Designing a minibinder for peptide deformylase

The target is a peptide deformylase from the Patescibacteria group, an enzyme that removes the formyl group from newly made proteins.

Target sequence: MLPLIIAPNKILRTPTKELALPLDAKILKLIPEMFAAIEYYKGIGLAAPQINASLRLMVMATTSGPKAFINPKVVKASRKLEDMEEGCLSLPGLFGVVRRPYSVAVEYISLGGKKITANLKGMTARVFQHETDHLDGVLITDKITEYTNGHELFAKYQGA

Starting binder, 91 residues: QEKVDWEEAFEELFEEMIEFFMEYMPNLSEEELRKFIAYFYVFAELFEEFLEEAEESDDEEIFEEYFEVYLKAFKFFIKELEKKAKKNKKQ

This is the structural model for those sequences.
């Protein structure tokens, strides 16, 4: 199983670069490993930096199984915001309330190489934004407004 | 000039994957099983994308592109299973 990267770690703070298309063999082999990892770690989202790959690639759990998102991007966000508790596999034991847009318009490349546009809302929109933040070197420790668990771990995960 | 039944081609490879997997499944660890099951999610996503594209067009070149990705994933899956089968037989 691919090991998780736990903060602090430079890879979690390094913005990723877009993947070239068509996907090369290394990427195609990585995707099933990320699908296995998200299931093993009981995650609802997983970004490639969290498994030591500085690639603009992420996966999300769905009711029909894990799904891959290549070169994902949030292109528009609602004015309506929502507060929700978030945790992160790379920040074990730390949880807090994060305020995010309720809905987003997104773009990504599908596993088959097709450009997809979609409008997401609620939990799906939240997970997409959380994972896309990882691809930009952003952690929820930058965004938590109210810690609900593990506040004492903040300094450790910031690299103090 | 023969037309390819792409849906049948996808289905036949999927069935072959299942047959090959079932032959070696009893000898796989829990971690190995999780990885090979993840390949089935890759195959399912690619096939679903193909079906959606086939509803919107009849572009054979695009269908072939989807199938090439699918076939490449299939070859990785088989190669990984064969490596595990050889390792298990030696023991």

The site on the target includes M1, a helical stretch from A25 to Y40, and the loop and strand segments S64 to K67 and S110 to K114. The binder faces it with its second and third helices. All structures and binding effects here are computed, and none is measured. Each step mutates the parent sequence, meaning the best design so far, and is judged against it.

1. What verdict would you give V69L for binding the target? Neutral; predicted binding is flat. In binder helix 3, V69 only grazes target L28 and L111, while the longer leucine rests against target L28 and G112. Binder E45 meanwhile loses contact with target K67. The closer packing brings no net gain, and V69 stays.

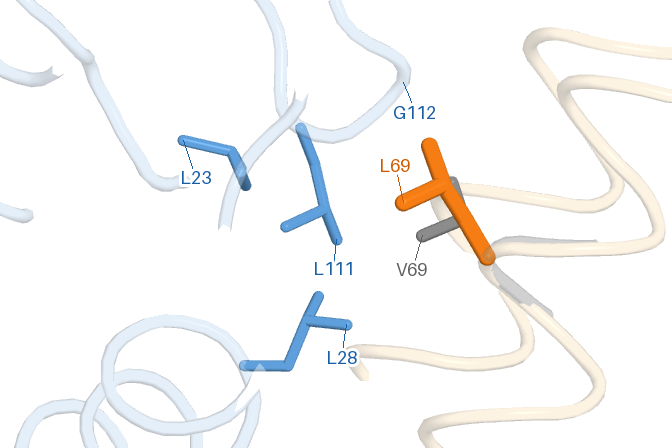
V69L beside target L23, L28, L111 and G112, with the old side chain gray, the new one orange and target residues blue. Only one of the repeated predictions is pictured each time, with dashes for its possible hydrogen bonds; a bond that most other predictions lack is treated as absent in the text.

2. Tell me if E45H/Y66V compromises binding. No, predicted binding is intact. In helix 2, E45 touches target K67 and L111 and hydrogen-bonds to the backbone of target A68. Histidine instead meets target F35 and bonds to the backbone of target P66. In helix 3, the smaller V66 gives up the tyrosine's contact with target G112, which binder Y70 picks up. Gains and losses may cancel, and neither mutation is kept.

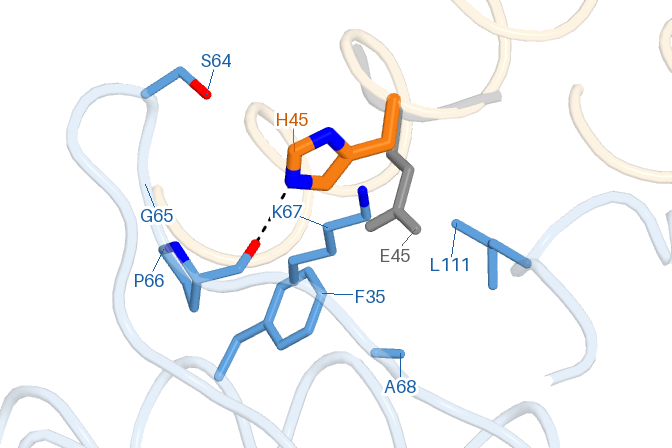
E45H with target F35, P66, K67, A68 and L111.

3. Would V42I tighten or loosen the grip on the target? Loosen it, the prediction says. V42, in helix 2, sits among target P32, F35 and L111. Isoleucine keeps these and reaches target I31, but binder R34, A38 and E45 each lose a contact. The extra methyl group may crowd a spot that valine already fills.

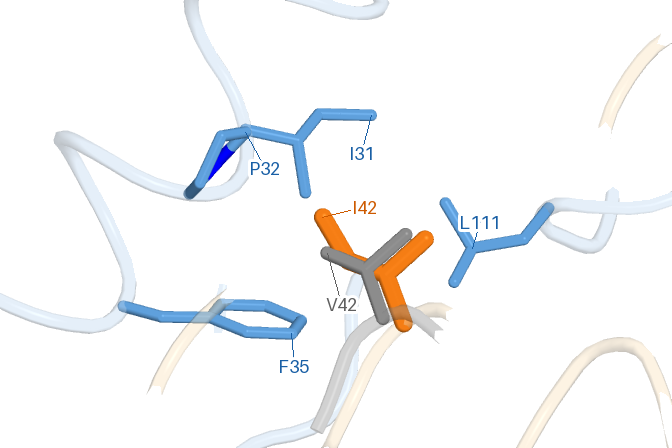
V42I among target I31, P32, F35 and L111.

4. True or false: E31P/F76Y would cost the binder some of its binding. True, predicted binding falls. E31, in helix 2, lies against target M1 and hydrogen-bonds to its backbone. Proline does neither, and the salt bridges from binder R34 to target E39 and binder K35 to target E33 also vanish. In helix 3, Y76 touches target A25, L28 and K29 just as phenylalanine does. Proline, which tends to disrupt helices, is the likelier cause, though it is not tested alone.

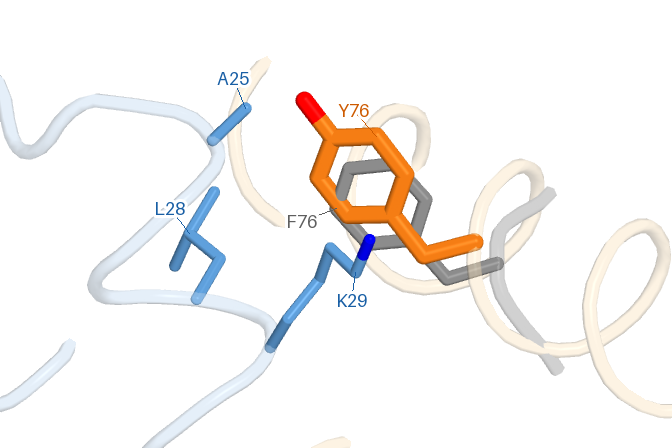
F76Y facing target A25, L28 and K29.

5. Could you tell me whether Y39W/E45N improves affinity for the target? Yes, predicted affinity improves. In helix 2, the larger W39 keeps the tyrosine's contact with target P32 and extends to target K29. The short, uncharged N45 gives up the glutamate's contacts with target K67, A68 and L111 and hydrogen-bonds to the backbone of target P66. Broader aromatic packing, a better-placed bond or both could explain the gain. Both mutations enter the parent sequence.

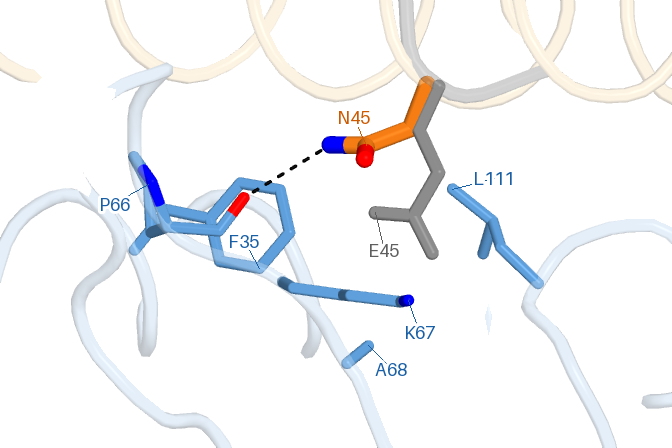
E45N near target F35, P66, K67, A68 and L111.

6. What is your verdict on R34W/K72Y? Unfavourable; predicted binding goes down sharply. R34, in helix 2, lies across target M1, A36 and Y40, whereas tryptophan only brushes target A36. Binder K35 also loses its salt bridge to target E33. In helix 3, Y72 meets target L28 as the lysine does. The rigid indole may fit poorly at position 34, but the pair leaves the cause open, and both are discarded.

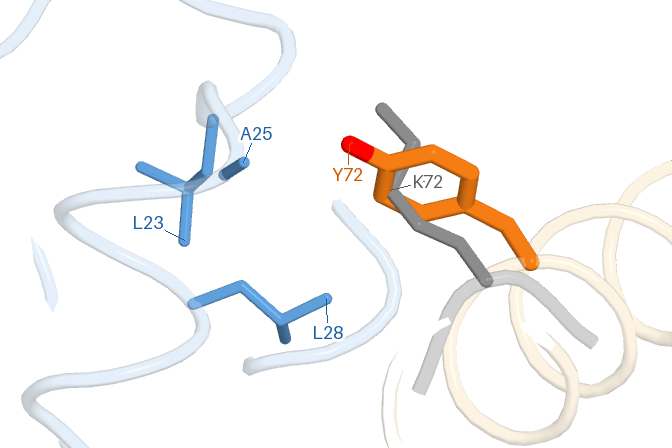
K72Y near target L23, A25 and L28.

7. Tell me if A73I compromises binding. Yes, the model has binding compromised. In helix 3, isoleucine turns the alanine's glancing touch on target L28 into real packing. That contact does not explain the loss, though a branched side chain might be awkward to fit here. A73 stays.

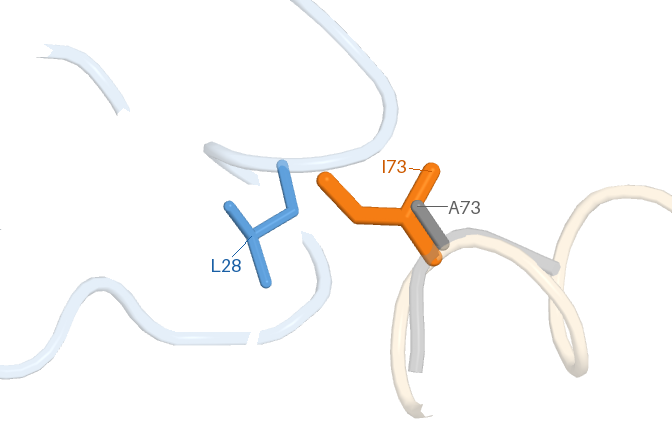
A73I next to target L28.

8. Would Y41D/Y66F tighten or loosen the grip? It is predicted to loosen it greatly. Y41, in helix 2, covers target F35, G65 and P66. Aspartate loses target G65 and puts a charge against the nonpolar pair that remains. Binder F66 keeps target G112 and adds target K114. Trading an aromatic ring for a charge seems the likelier problem, although neither mutation is isolated.

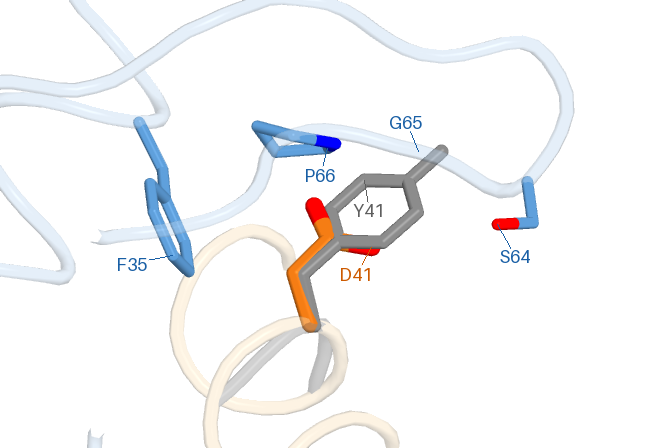
Y41D with target F35, S64, G65 and P66.

9. True or false: N45H would cost the binder some binding. True, by prediction. Histidine preserves the hydrogen bond to the backbone of target P66 and adds contact with target F35, but binder R34 slips off target M1. Since the bond survives, the ring's bulk or shape may be what suits this position less well. N45 stays.

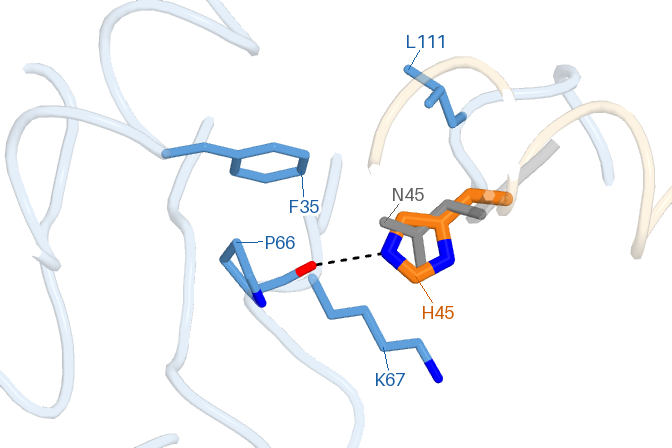
N45H near target F35, P66, K67 and L111.

10. Can you say whether K35H/N45Y improves affinity? No, predicted affinity drops. In helix 2, H35 still touches target E33 but lacks the lysine's salt bridge. Y45 keeps the backbone bond and spreads over target F35, P66, K67 and L111, while binder R34 again leaves target M1. Either mutation could be responsible, but as in step 9, a ring at position 45 adds contact without a better result.

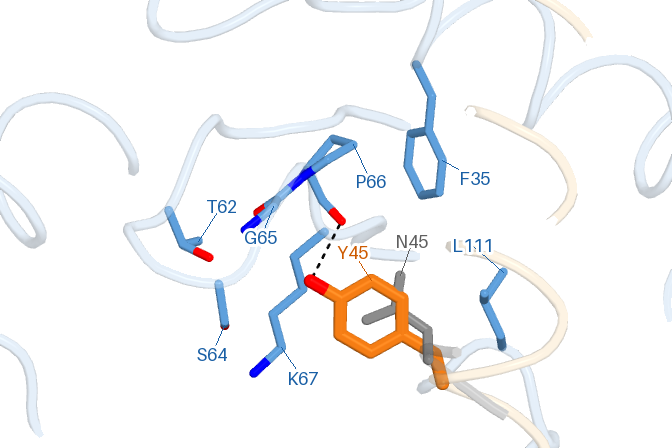
N45Y with target F35, P66, K67 and L111.

11. How would you judge E7K for binding the target? Neutral; computed binding is flat. This position in helix 1 has no lasting contact with the target as either glutamate or lysine, which probably explains why reversing its charge matters so little. E7 stays.

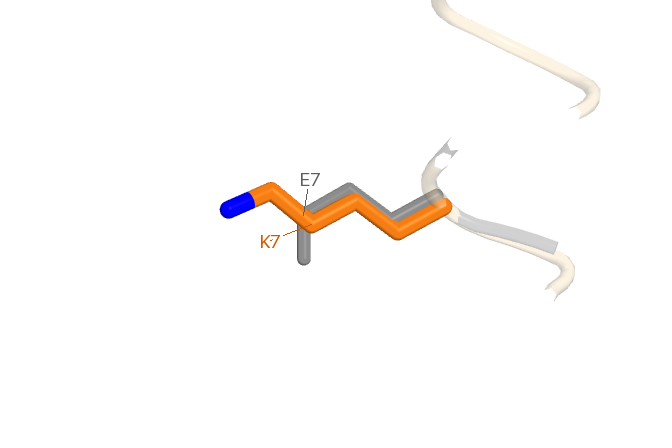
E7K, with no target residue close enough to be drawn.

12. Tell me if E49A compromises binding. Yes, predicted binding suffers severely. E49, in helix 2, hydrogen-bonds to target S110 and to the backbone of target L111 and G112. Alanine cannot reproduce those side-chain bonds and only skims the loop. Binder N45 gains contacts, but they do not compensate. This single mutation suggests that the carboxylate anchors the binder to the loop.

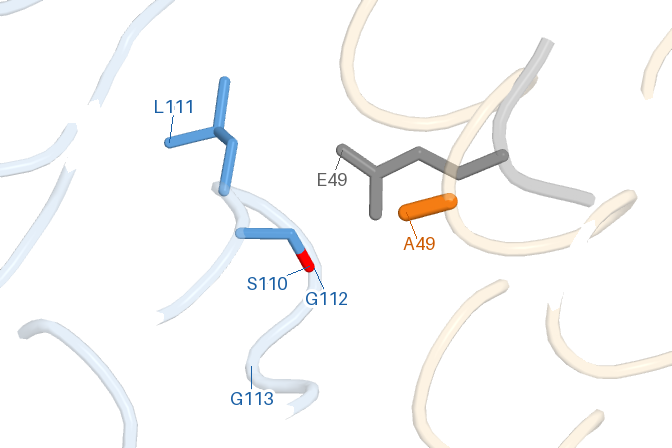
E49A at target S110, L111, G112 and G113.

13. Would A38L/E53K tighten or loosen the grip? Loosen it, and by a large predicted margin. Both positions are in helix 2. A38 nestles against target P32, F35 and A36, while leucine leaves target P32 for target E39. K53 replaces a salt bridge to target K114 with a meeting of like charges. The binder shifts, and its R34 loses target M1 and Y40. Crowding and repulsion are both plausible causes.

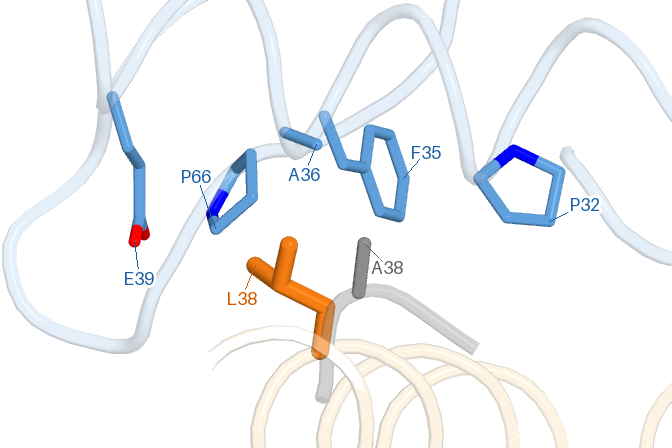
A38L among target P32, F35, A36 and E39.

14. True or false: R34I would cost the binder some binding. False; it is predicted to gain binding. Isoleucine keeps target M1, A36 and Y40 and also packs against target E39. The binder settles into a new position, bringing its K35 to target M1, its N45 to target L111 and its F63 to target G112. The gain comes despite losing the salt bridge to target E33 and the contact between binder A38 and target P32. A compact hydrophobic side chain seems to suit this patch better than arginine or the tryptophan of step 6. R34I joins the parent sequence.

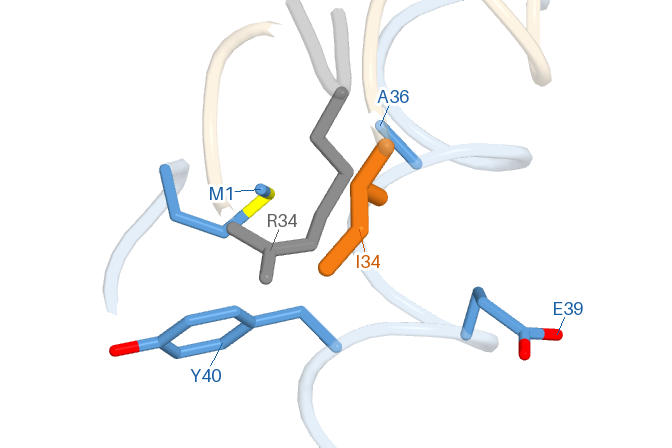
R34I against target M1, A36, E39 and Y40.

15. Would you tell me whether E65Y improves affinity? No, predicted affinity is steady. In helix 3, E65 scarcely reaches target P22. Tyrosine packs against it and hydrogen-bonds to the backbone of target L23, and binder Y66 gains target L111. The contacts do not explain why nothing improves, and E65 stays.

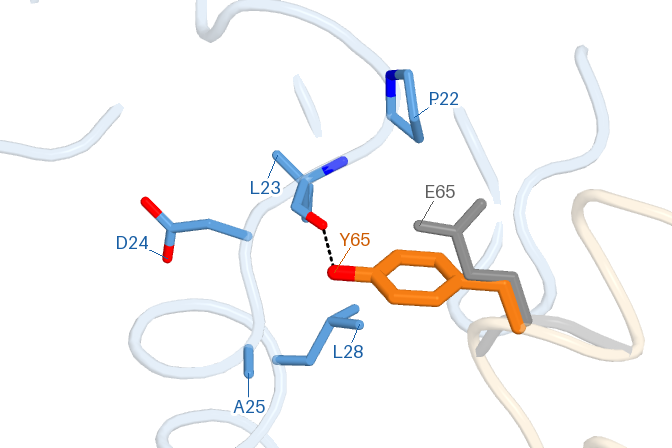
E65Y near target P22, L23 and L28.

16. What verdict would you give V42A/L46I? Unfavourable; predicted binding falls steeply. In helix 2, A42 keeps target P32 and F35 but no longer reaches target L111, which I46 touches as the leucine does. Alanine may leave a hydrophobic gap, though the altered branching at position 46 could also contribute. Both mutations are dropped.

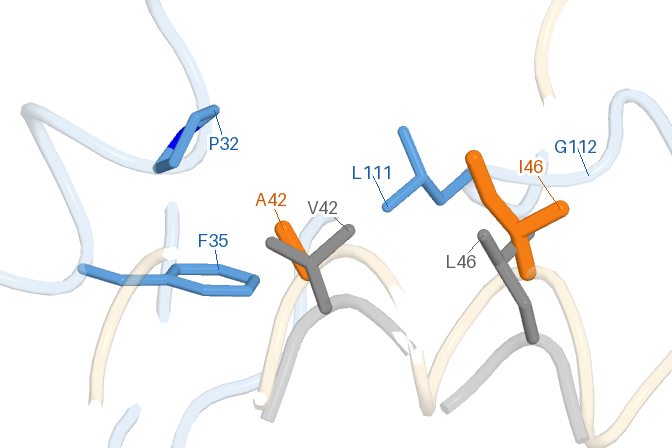
V42A/L46I with target P32, F35, L111 and G112.

17. Tell me if M25G/E65Y compromises binding. No, binding is expected to stay intact. Y65 repeats its contacts with target P22 and L23, and binder position 25, in helix 1, stays clear of the target before and after. As E65Y alone is neutral, M25G appears to matter little here. Neither is kept.

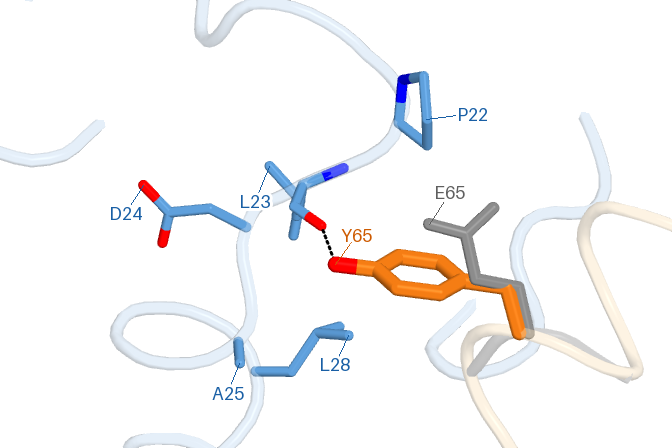
E65Y, as paired with M25G, near target P22, L23 and L28.

18. Would A73L tighten or loosen the grip? Loosen it, according to the model. In this parent sequence A73 touches target K29, while leucine meets target L28. Binder F76 gains target A25 and K29, but binder V42 and N45 lose target L111, and binder F63 loses target G112. Together with step 7, this suggests that bulk at position 73 disturbs the wider fit.

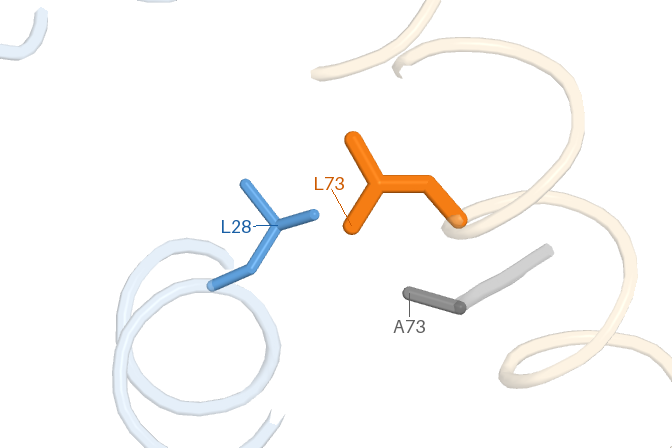
A73L beside target L28, with the old binder laid onto the new pose.

The best design is the one from step 14, carrying R34I/Y39W/E45N. It is predicted to bind far better than the start, and its modelled interface is confident.

Final sequence: QEKVDWEEAFEELFEEMIEFFMEYMPNLSEEELIKFIAWFYVFANLFEEFLEEAEESDDEEIFEEYFEVYLKAFKFFIKELEKKAKKNKKQ

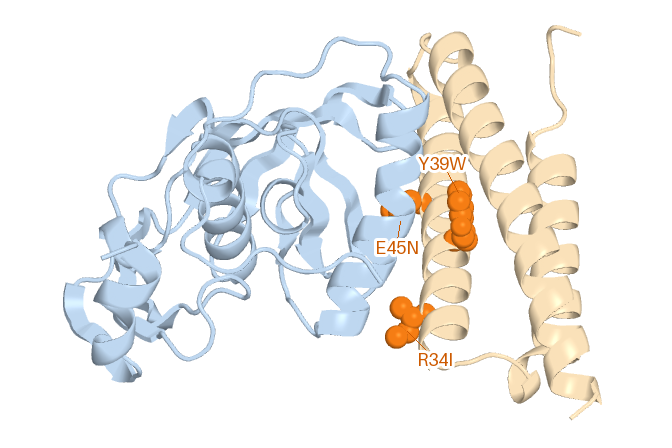
The whole final complex, with the target pale blue, the binder pale orange and side chains that differ from the start as orange spheres.

The predictions favour a binder whose second helix carries most of the interface. The clearest preferences are glutamate at 49 to hydrogen-bond with the target's S110 loop, a compact hydrophobic residue at 34 against target M1, A36 and Y40, and valine at 42 among target P32, F35 and L111. A small amide at 45 suits the backbone of target P66, and arrives together with tryptophan at 39 over target P32. Paired mutations also support, less firmly, keeping binder E31, A38, Y41, L46 and E53. In helix 3, binder F63, Y66, V69 and Y70 cover the surface around target L28 and G112, and position 73 is best left small.

The predictions disfavour extra bulk at 42 and 73, and a ring in place of N45. Proline at 31, tryptophan at 34, leucine at 38, aspartate at 41, alanine at 42 and lysine at 53 are suspect, though each is seen only in a pair. On this target, added contact often brings no predicted gain, and a side chain that fits seems to count for more than one that reaches further.